# Tuning a minibinder against a DUF4783 domain

The target was a DUF4783 domain-containing protein from Sphingobacteriales bacterium UPWRP_1. All structures and binding effects described here are model predictions, not experimental findings.

Target sequence: MKKLFWSAIVMVTFLLTMPMQAQSNINESVRTALKSGNAASLAQYLAANIDIVTPDDDDRFSKTEAVLKLSHFFAQYRPTSFVIKHETNAPNGARYLIGNLGTSGGIFRTSMLIRNNAIVEIAFEQ

Starting design: MKIPARALARAIRQVDPEPYVPLDVEDPDEVVEVDPDATPEQLVEVFLRFLRARGLPPEPLTPEQLEELGERGRRLVRRYAARQ

Folding the sequences together gives this model.
Amino acid sequence: MKKLFWSAIVMVTFLLTMPMQAQSNINESVRTALKSGNAASLAQYLAANIDIVTPDDDDRFSKTEAVLKLSHFFAQYRPTSFVIKHETNAPNGARYLIGNLGTSGGIFRTSMLIRNNAIVEIAFEQ
Amino acid sequence: MKIPARALARAIRQVDPEPYVPLDVEDPDEVVEVDPDATPEQLVEVFLRFLRARGLPPEPLTPEQLEELGERGRRLVRRYAARQ
């Protein structure tokens, strides 16, 4: 029974790789956008309302406002690299990414909360 | 002084993401009252009360993580005091 249950879990996990593949796409898009400083390319992954934390901002913005705030941040701190350090997954599909954003003004520890395949929070801190 | 509850939730997730990714603040305007002169240890108590109010146990937090959380609490106080 345990072996059959384990086999079913592996089978279900494999069939659920489609959400994991979608999650890999958001991770790659986030990595590329952050590395290149391209806030517009994140827009499709942003929630309708998103928390943005930078040295100058700590507030909840609409998706459109968030793209502008991220663009402003990247103009002020031009990215040169982004490395994902941790990824945590919850049973409900919520994800938390922590990485290091290298910029012209130093390294920012970057955290992102993803719910329902949309980014609901991005924080940059030194 | 007042600190956004979402900033407290974020600090907790940043210290210990595994158990606290589900931690959410539904009301974006919710704030928590804190003493601007609170020590890191007193701010830990603010975080623990915040977790209990949301039905999340603090037991996953180690003594080292609690110390980091208190330090993060001091940084939040300084940040939001500067915005007043």
């Amino acid at each position: 029974m345990k072996k059959l249950f384990w086999s079913a879990i592996v089978m279900v996990t494999f069939l659920l790789t489609m959400p994991m593949q979608a999650q890999s796409n958001i991770n790659e898009s986030v990595r590329t956008a952050l590395k290149s400083g391209n806030a517009a390319s994140l827009a499709q992954y942003l929630a309708a309302n998103i928390d943005i934390v930078t040295p100058d901002d700590d507030d909840r913005f609409s998706k459109t406002e968030a793209v502008l705030k991220l663009s402003h941040f990247f103009a002020q701190y031009r990215p040169t690299s982004f490395v994902i350090k941790h990824e945590t997954n919850a049973p409900n599909g919520a994800r938390y990414l922590i990485g290091n954003l290298g910029t012209s003004g130093g390294i920012f520890r970057t955290s992102m909360l993803i719910r329902n395949n949309a980014i609901v929070e991005i924080a940059f801190e030194q | 002084m007042k600190i956004p509850a979402r900033a407290l939730a974020r600090a907790i997730r940043q210290v210990d993401p595994e158990p606290y990714v589900p931690l959410d603040v539904e009301d974006p305007d919710e704030v928590v009252e804190v003493d601007p002169d609170a020590t890191p240890e007193q701010l830990v108590e603010v975080f623990l009360r915040f977790l209990r109010a949301r039905g999340l146990p603090p037991e996953p937090l180690t003594p080292e993580q609690l110390e980091e959380l208190g330090e993060r609490g001091r940084r939040l106080v300084r940040r939001y005091a500067a915005r007043q």

The 84-residue binder lay across the target's β-strands. From helix 1, R10 and R13 formed salt bridges with target E121. The following loop ran over target T88, A90 and Y96 to R115, while R79, Y80 and R83 in helix 3 gathered around target D58. Each mutant was built on, and compared with, the best design so far, called the current lead.

## Mutant 1

R10E+V21L+P22I+R72D was predicted to be very harmful. No reliable pose emerged. Binder R10 had paired with target D58 and E121, and R72 with target E125, so the charge reversals plausibly turned attraction into repulsion. The effect of the loop mutations could not be separated.

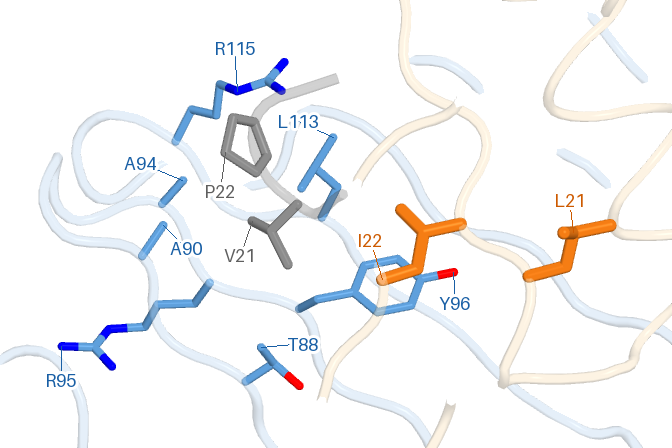
V21L and P22I overlaid on the earlier pose near target T88, A90 and Y96, with old side chains gray, new ones orange and target residues blue. Dashes in these pictures mark polar contacts in a single prediction; only those that persist from model to model count as bonds in the text.

## Mutant 2

R10F+P17D was inferior by the score. In a shifted pose, F10 packed against target V53 and A123 but could not replace the arginine's salt bridges. In the loop, D17 gave up the proline's packing on target Y96. Either loss could have mattered.

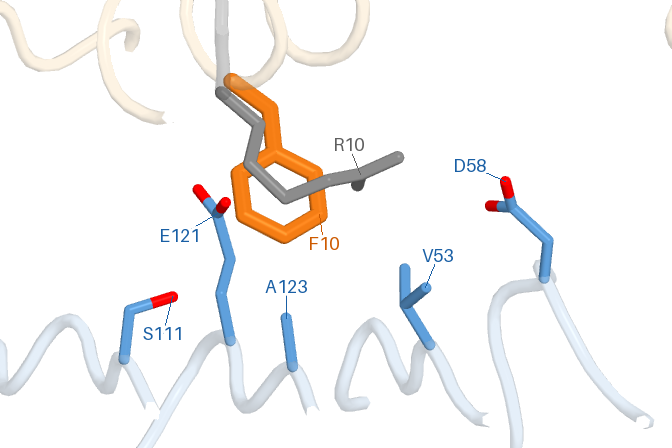
R10F among target V53, D58, E121 and A123.

## Mutant 3

R13E+D24L was predicted to do serious harm, and the binder could not be placed with confidence. R13 had bridged to target E121 and D24 to target R115. An acid facing E121 would likely be repelled, and leucine offered R115 no counter-charge.

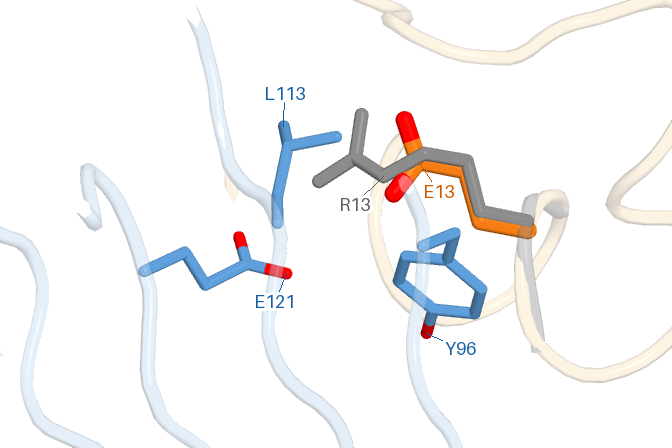
R13E overlaid on the earlier pose beside target Y96, L113 and E121.

## Mutant 4

R6K+R83W scored as far inferior. The binder adopted a different pose, in which K6 lacked the former salt bridge to target D59. W83 lay against target I98, R109 and T110, whereas the arginine had hydrogen-bonded to the backbone of target D58. The bulky ring may have favored this relocation.

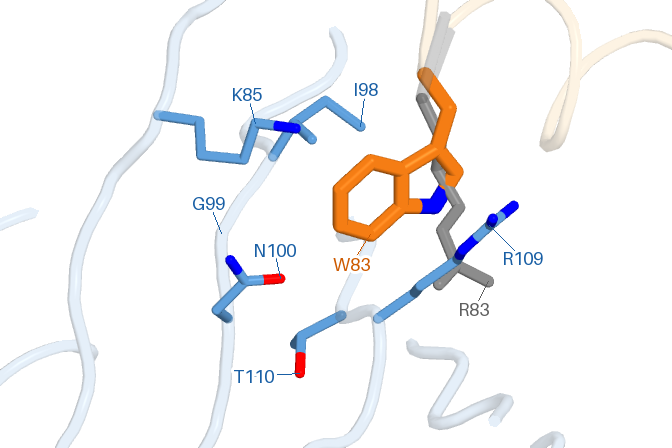
R83W near target I98, R109 and T110, with the old binder overlaid on the new pose.

## Mutant 5

The prediction for R6M+R10L+P17A+L23F was strongly harmful. Without a dependable pose, only the old contacts offered clues. Hydrophobic replacements for R6 and R10 removed charges that had met target D58, D59 and E121, while the loop mutations altered residues touching target Y96 and R115.

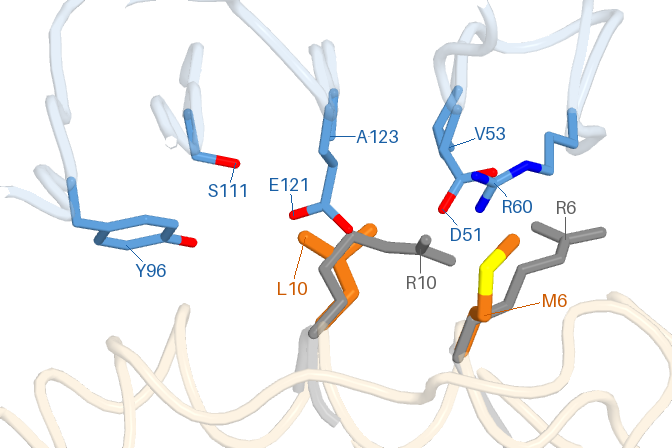
R10L and R6M overlaid on the earlier pose near target D51, V53, R60 and E121.

## Mutant 6

R13T+E18R+D24N+Y80H was markedly inferior by the score. T13 still touched target Y96 but no longer reached L113 or E121, and neutral N24 let go of target R115. R18 and H80 only grazed the target, the latter losing tyrosine's hydrogen bond to D58. The damage was probably spread along the interface.

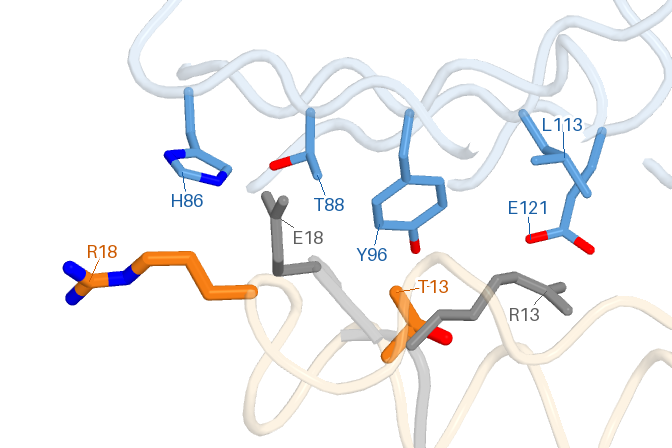
R13T and E18R with target H86, T88, Y96, L113 and E121.

## Mutant 7

D24E+P28D was predicted to be helpful and became the current lead. E24 preserved the salt bridge to target R115, while D28 added one to target R60, against which proline had merely packed. That new pair was a plausible source of the gain, although neither mutation was tested alone. The bridges from binder R6 to target D59 and binder R10 to target E121 were lost.

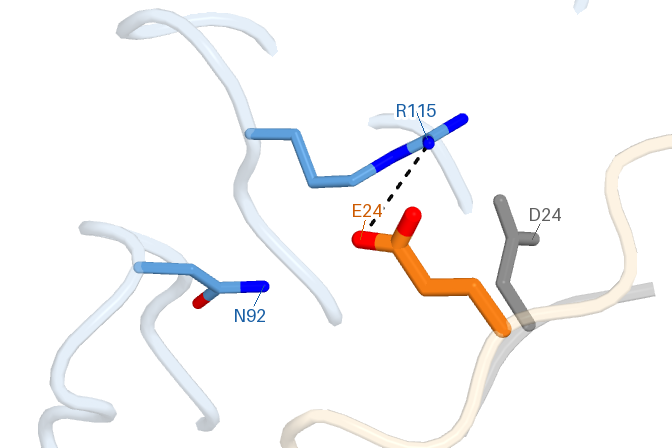
D24E beside target N92 and R115.

## Mutant 8

V21A+Q42G was predicted to be harmless but brought no gain, so it was not kept. Valine had packed on target T88, A90, A94 and Y96, and alanine retained only T88. New packing of binder P17 on target H86 and I98 may have compensated. Position 42, in helix 2, made no lasting target contact in either form.

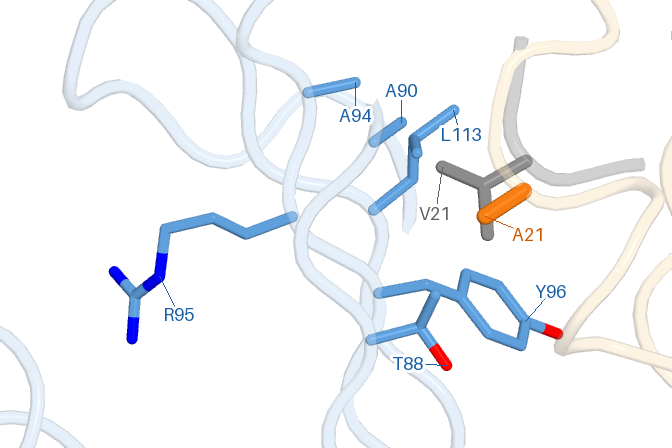
V21A facing target T88, A90, A94 and Y96.

## Mutant 9

By the score, P22A+R83K was level with the current lead, which stayed in place. A22 only brushed target A90, where proline had packed. K83 reproduced the arginine's hydrogen bond to the target D58 backbone and its salt bridge with D59, suggesting that either basic residue could serve.

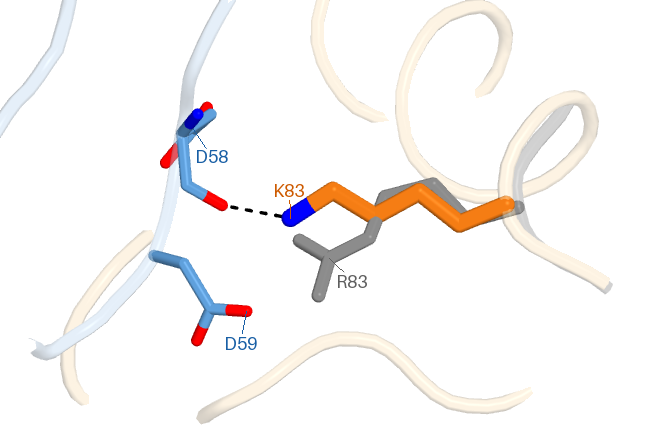
R83K next to target D58 and D59.

## Mutant 10

R10W+E18R was predicted to be severely harmful and yielded no trustworthy pose. Tryptophan could not maintain R10's salt bridge with target D58, and arginine replaced a glutamate that had hydrogen-bonded to target T88. As with earlier replacements of R10, hydrophobic bulk seemed a poor substitute for charge.

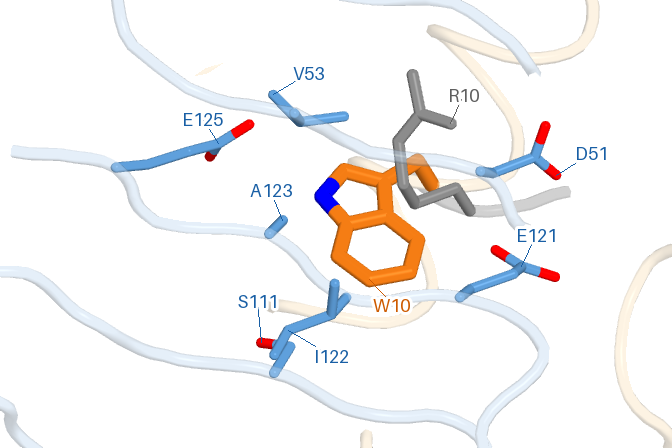
R10W near target D51, V53, E121 and A123.

## Mutant 11

E18D+P22A+Q65K+R83K was superior by the score, and all four mutations were carried forward. The shorter D18 hydrogen-bonded to target H86 as well as T88, and binder R10 regained its bridge to target E121. Since P22A+R83K had been neutral and K65 had no stable target contact, E18D was the likeliest contributor, though it was not isolated.

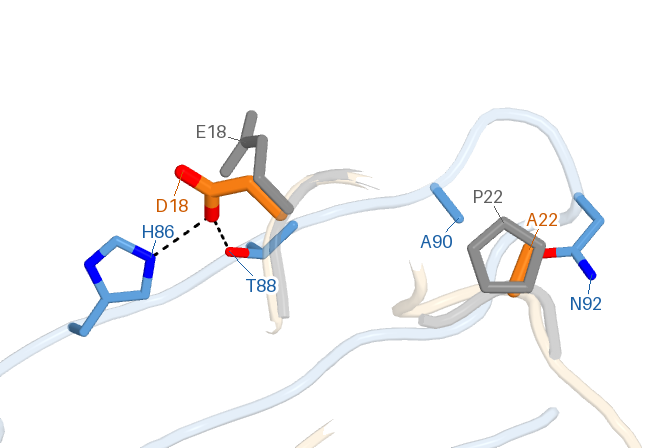
E18D and P22A with target H86, T88, A90 and N92.

## Mutant 12

Q14S+P17I+A22D+E24D proved far inferior by the score. I17 and D24 kept their predecessors' contacts, and D22 remained peripheral. The short S14, however, lost the backbone hydrogen bond to target R109. Binder R13 also left target L113, and V21 left target A94 and Y96, hinting at a looser fit overall.

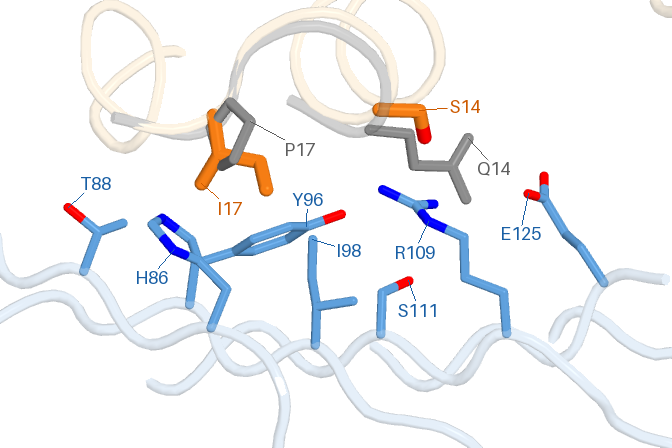
P17I and Q14S near target H86, Y96, I98 and R109.

## Mutant 13

D28E+R72M was predicted to be harmful. E28 still bridged to target R60, although neighboring binder R6 stopped packing there. M72 lost the salt bridge to target E125, but also escaped the like charge of target R109. These mixed changes did not reveal which mutation was responsible.

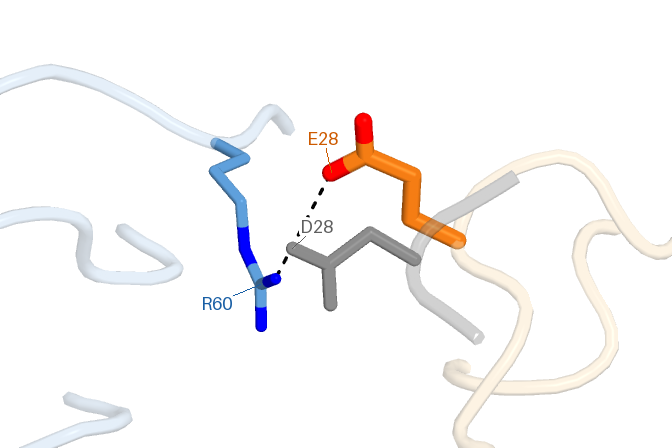
D28E beside target R60.

## Mutant 14

With R6Q+D18N+R79E+K83M, the predicted harm was large. E79 put a negative charge against target D58, the arginine's former salt-bridge partner. Q6 and M83 lost their bridges to target D51 and D59, respectively, and N18 lost the hydrogen bonds to target H86 and T88. Stripping positive charge from around the acidic strand residues was a likely cause.

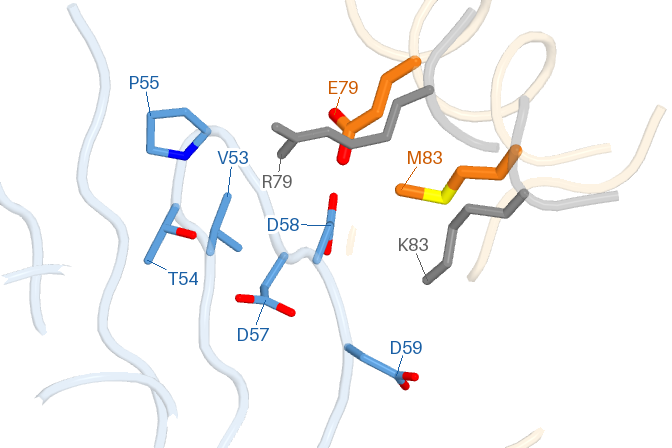
R79E and K83M near target T54, P55, D58 and D59.

## Mutant 15

A11E+V21A was predicted to be helpful and took over as the current lead. The mutated residues did not explain why: E11 sat near the like-charged target E125, and A21 kept only its packing on target T88. Binder Q14, however, gained hydrogen bonds to target Y96, R109 and S111, so the benefit may have been indirect. V21A had been neutral with Q42G in an earlier background, and neither mutation could be credited alone.

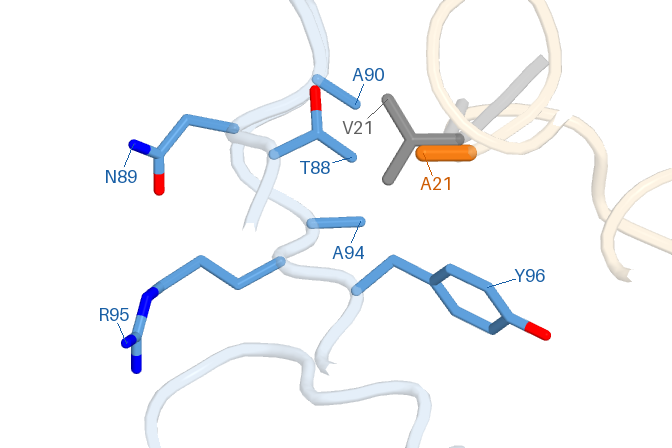
V21A against target T88, A90, A94 and Y96.

## Mutant 16

R13Q+Q14R ranked as greatly inferior by the score. Q13 kept its packing on target Y96 but lost L113 and the salt bridge to E121. R14 gained a bridge to target E125, yet surrendered glutamine's side-chain hydrogen bonds and approached the positive target R109. Moving the charge along by one residue apparently mismatched this surface.

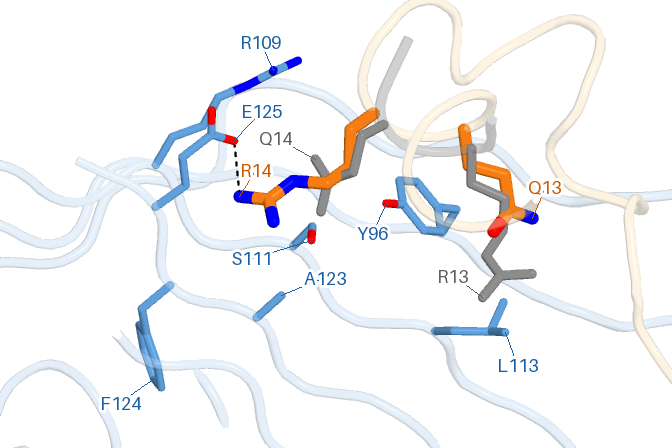
Q14R and R13Q among target Y96, R109, S111, L113 and E125.

## Mutant 17

E24V+R72F was predicted to be harmless, with no advantage, and was not retained. V24 still packed on target R115 without a salt bridge, and F72 lost touch with the target. Other binder residues appeared to compensate: E26 paired with target R115, while R75 and R79 paired with target E125.

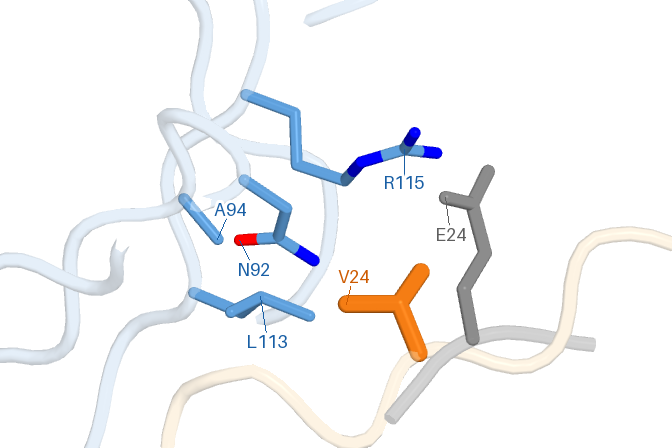
E24V near target N92, A94, L113 and R115.

## Mutant 18

Q14Y+P17F+L76F+Y80Q was predicted to be highly harmful. Y14 packed on target R109 and E125 but lacked glutamine's side-chain hydrogen bonds, and Q80 lost the hydrogen bond and close packing with target D58. F17 added contact with target H86, while F76 scarcely reached the target. Extra aromatic packing seemingly could not repay the polar losses.

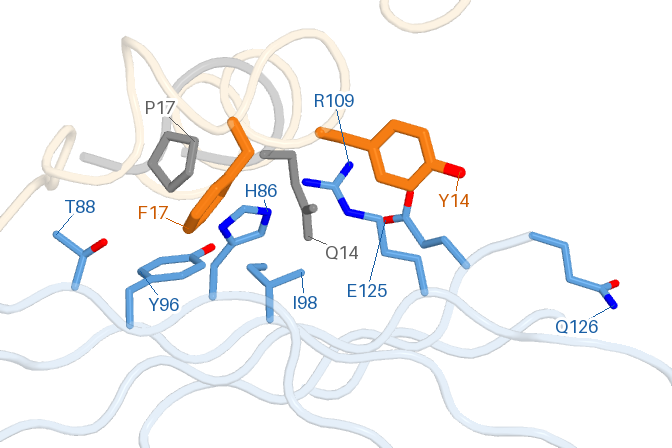
Q14Y and P17F with target H86, Y96, I98, R109 and E125.

## Mutant 19

R10T+E24N was much inferior by the score, with no credible pose. The short, neutral replacements could not form the salt bridges to target D58 and R115. Because the charge at position 24 had been dispensable in mutant 17, suspicion fell mainly on R10T.

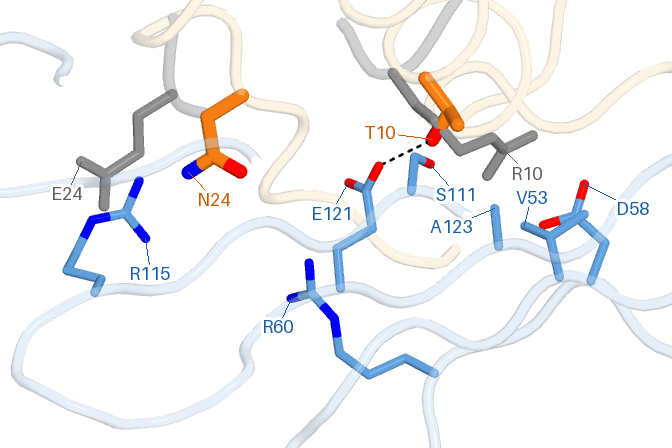
R10T and E24N overlaid on the earlier pose near target V53, D58, R115 and E121.

## The resulting design and what the target favors

Mutant 15 was the best design overall, far superior to the start by the score and with a confidently predicted interface. It carried A11E+E18D+V21A+P22A+D24E+P28D+Q65K+R83K.

Final design: MKIPARALAREIRQVDPDPYAALEVEDDDEVVEVDPDATPEQLVEVFLRFLRARGLPPEPLTPEKLEELGERGRRLVRRYAAKQ

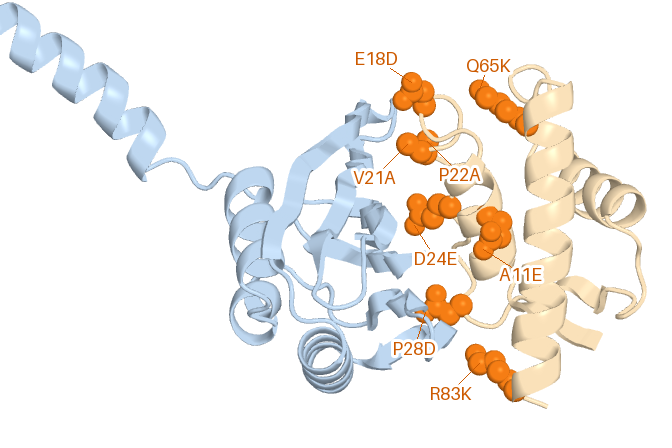
The whole final complex, with the target pale blue, the binder pale orange and side chains that differ from the start as orange spheres.

The predictions favored long, basic side chains facing the target's acidic strand residues. Binder R10 and R79 paired with target D58, R13 with target E121, and R6 with target D51. Every mutant that replaced R10 or R13 fared worse, although always alongside other mutations. Near target D58, the models also favored Y80 and either lysine or arginine at binder position 83.

Across the neighboring strands, they favored hydrogen bonding and modest size: binder Q14 toward target Y96, R109 and S111, P17 on target Y96 and I98, and D18 toward target H86 and T88. Alanine sufficed at binder positions 21 and 22. Acids at 24 and 28 complemented target R115 and R60, though the salt bridges from positions 24 and 72 appeared replaceable when nearby binder residues took over.

The changes to avoid, according to the predictions, were reversing or removing the charges facing target D58 and E121, and trading the hydrogen bonds of binder Q14 and Y80 for bulk or looser contact.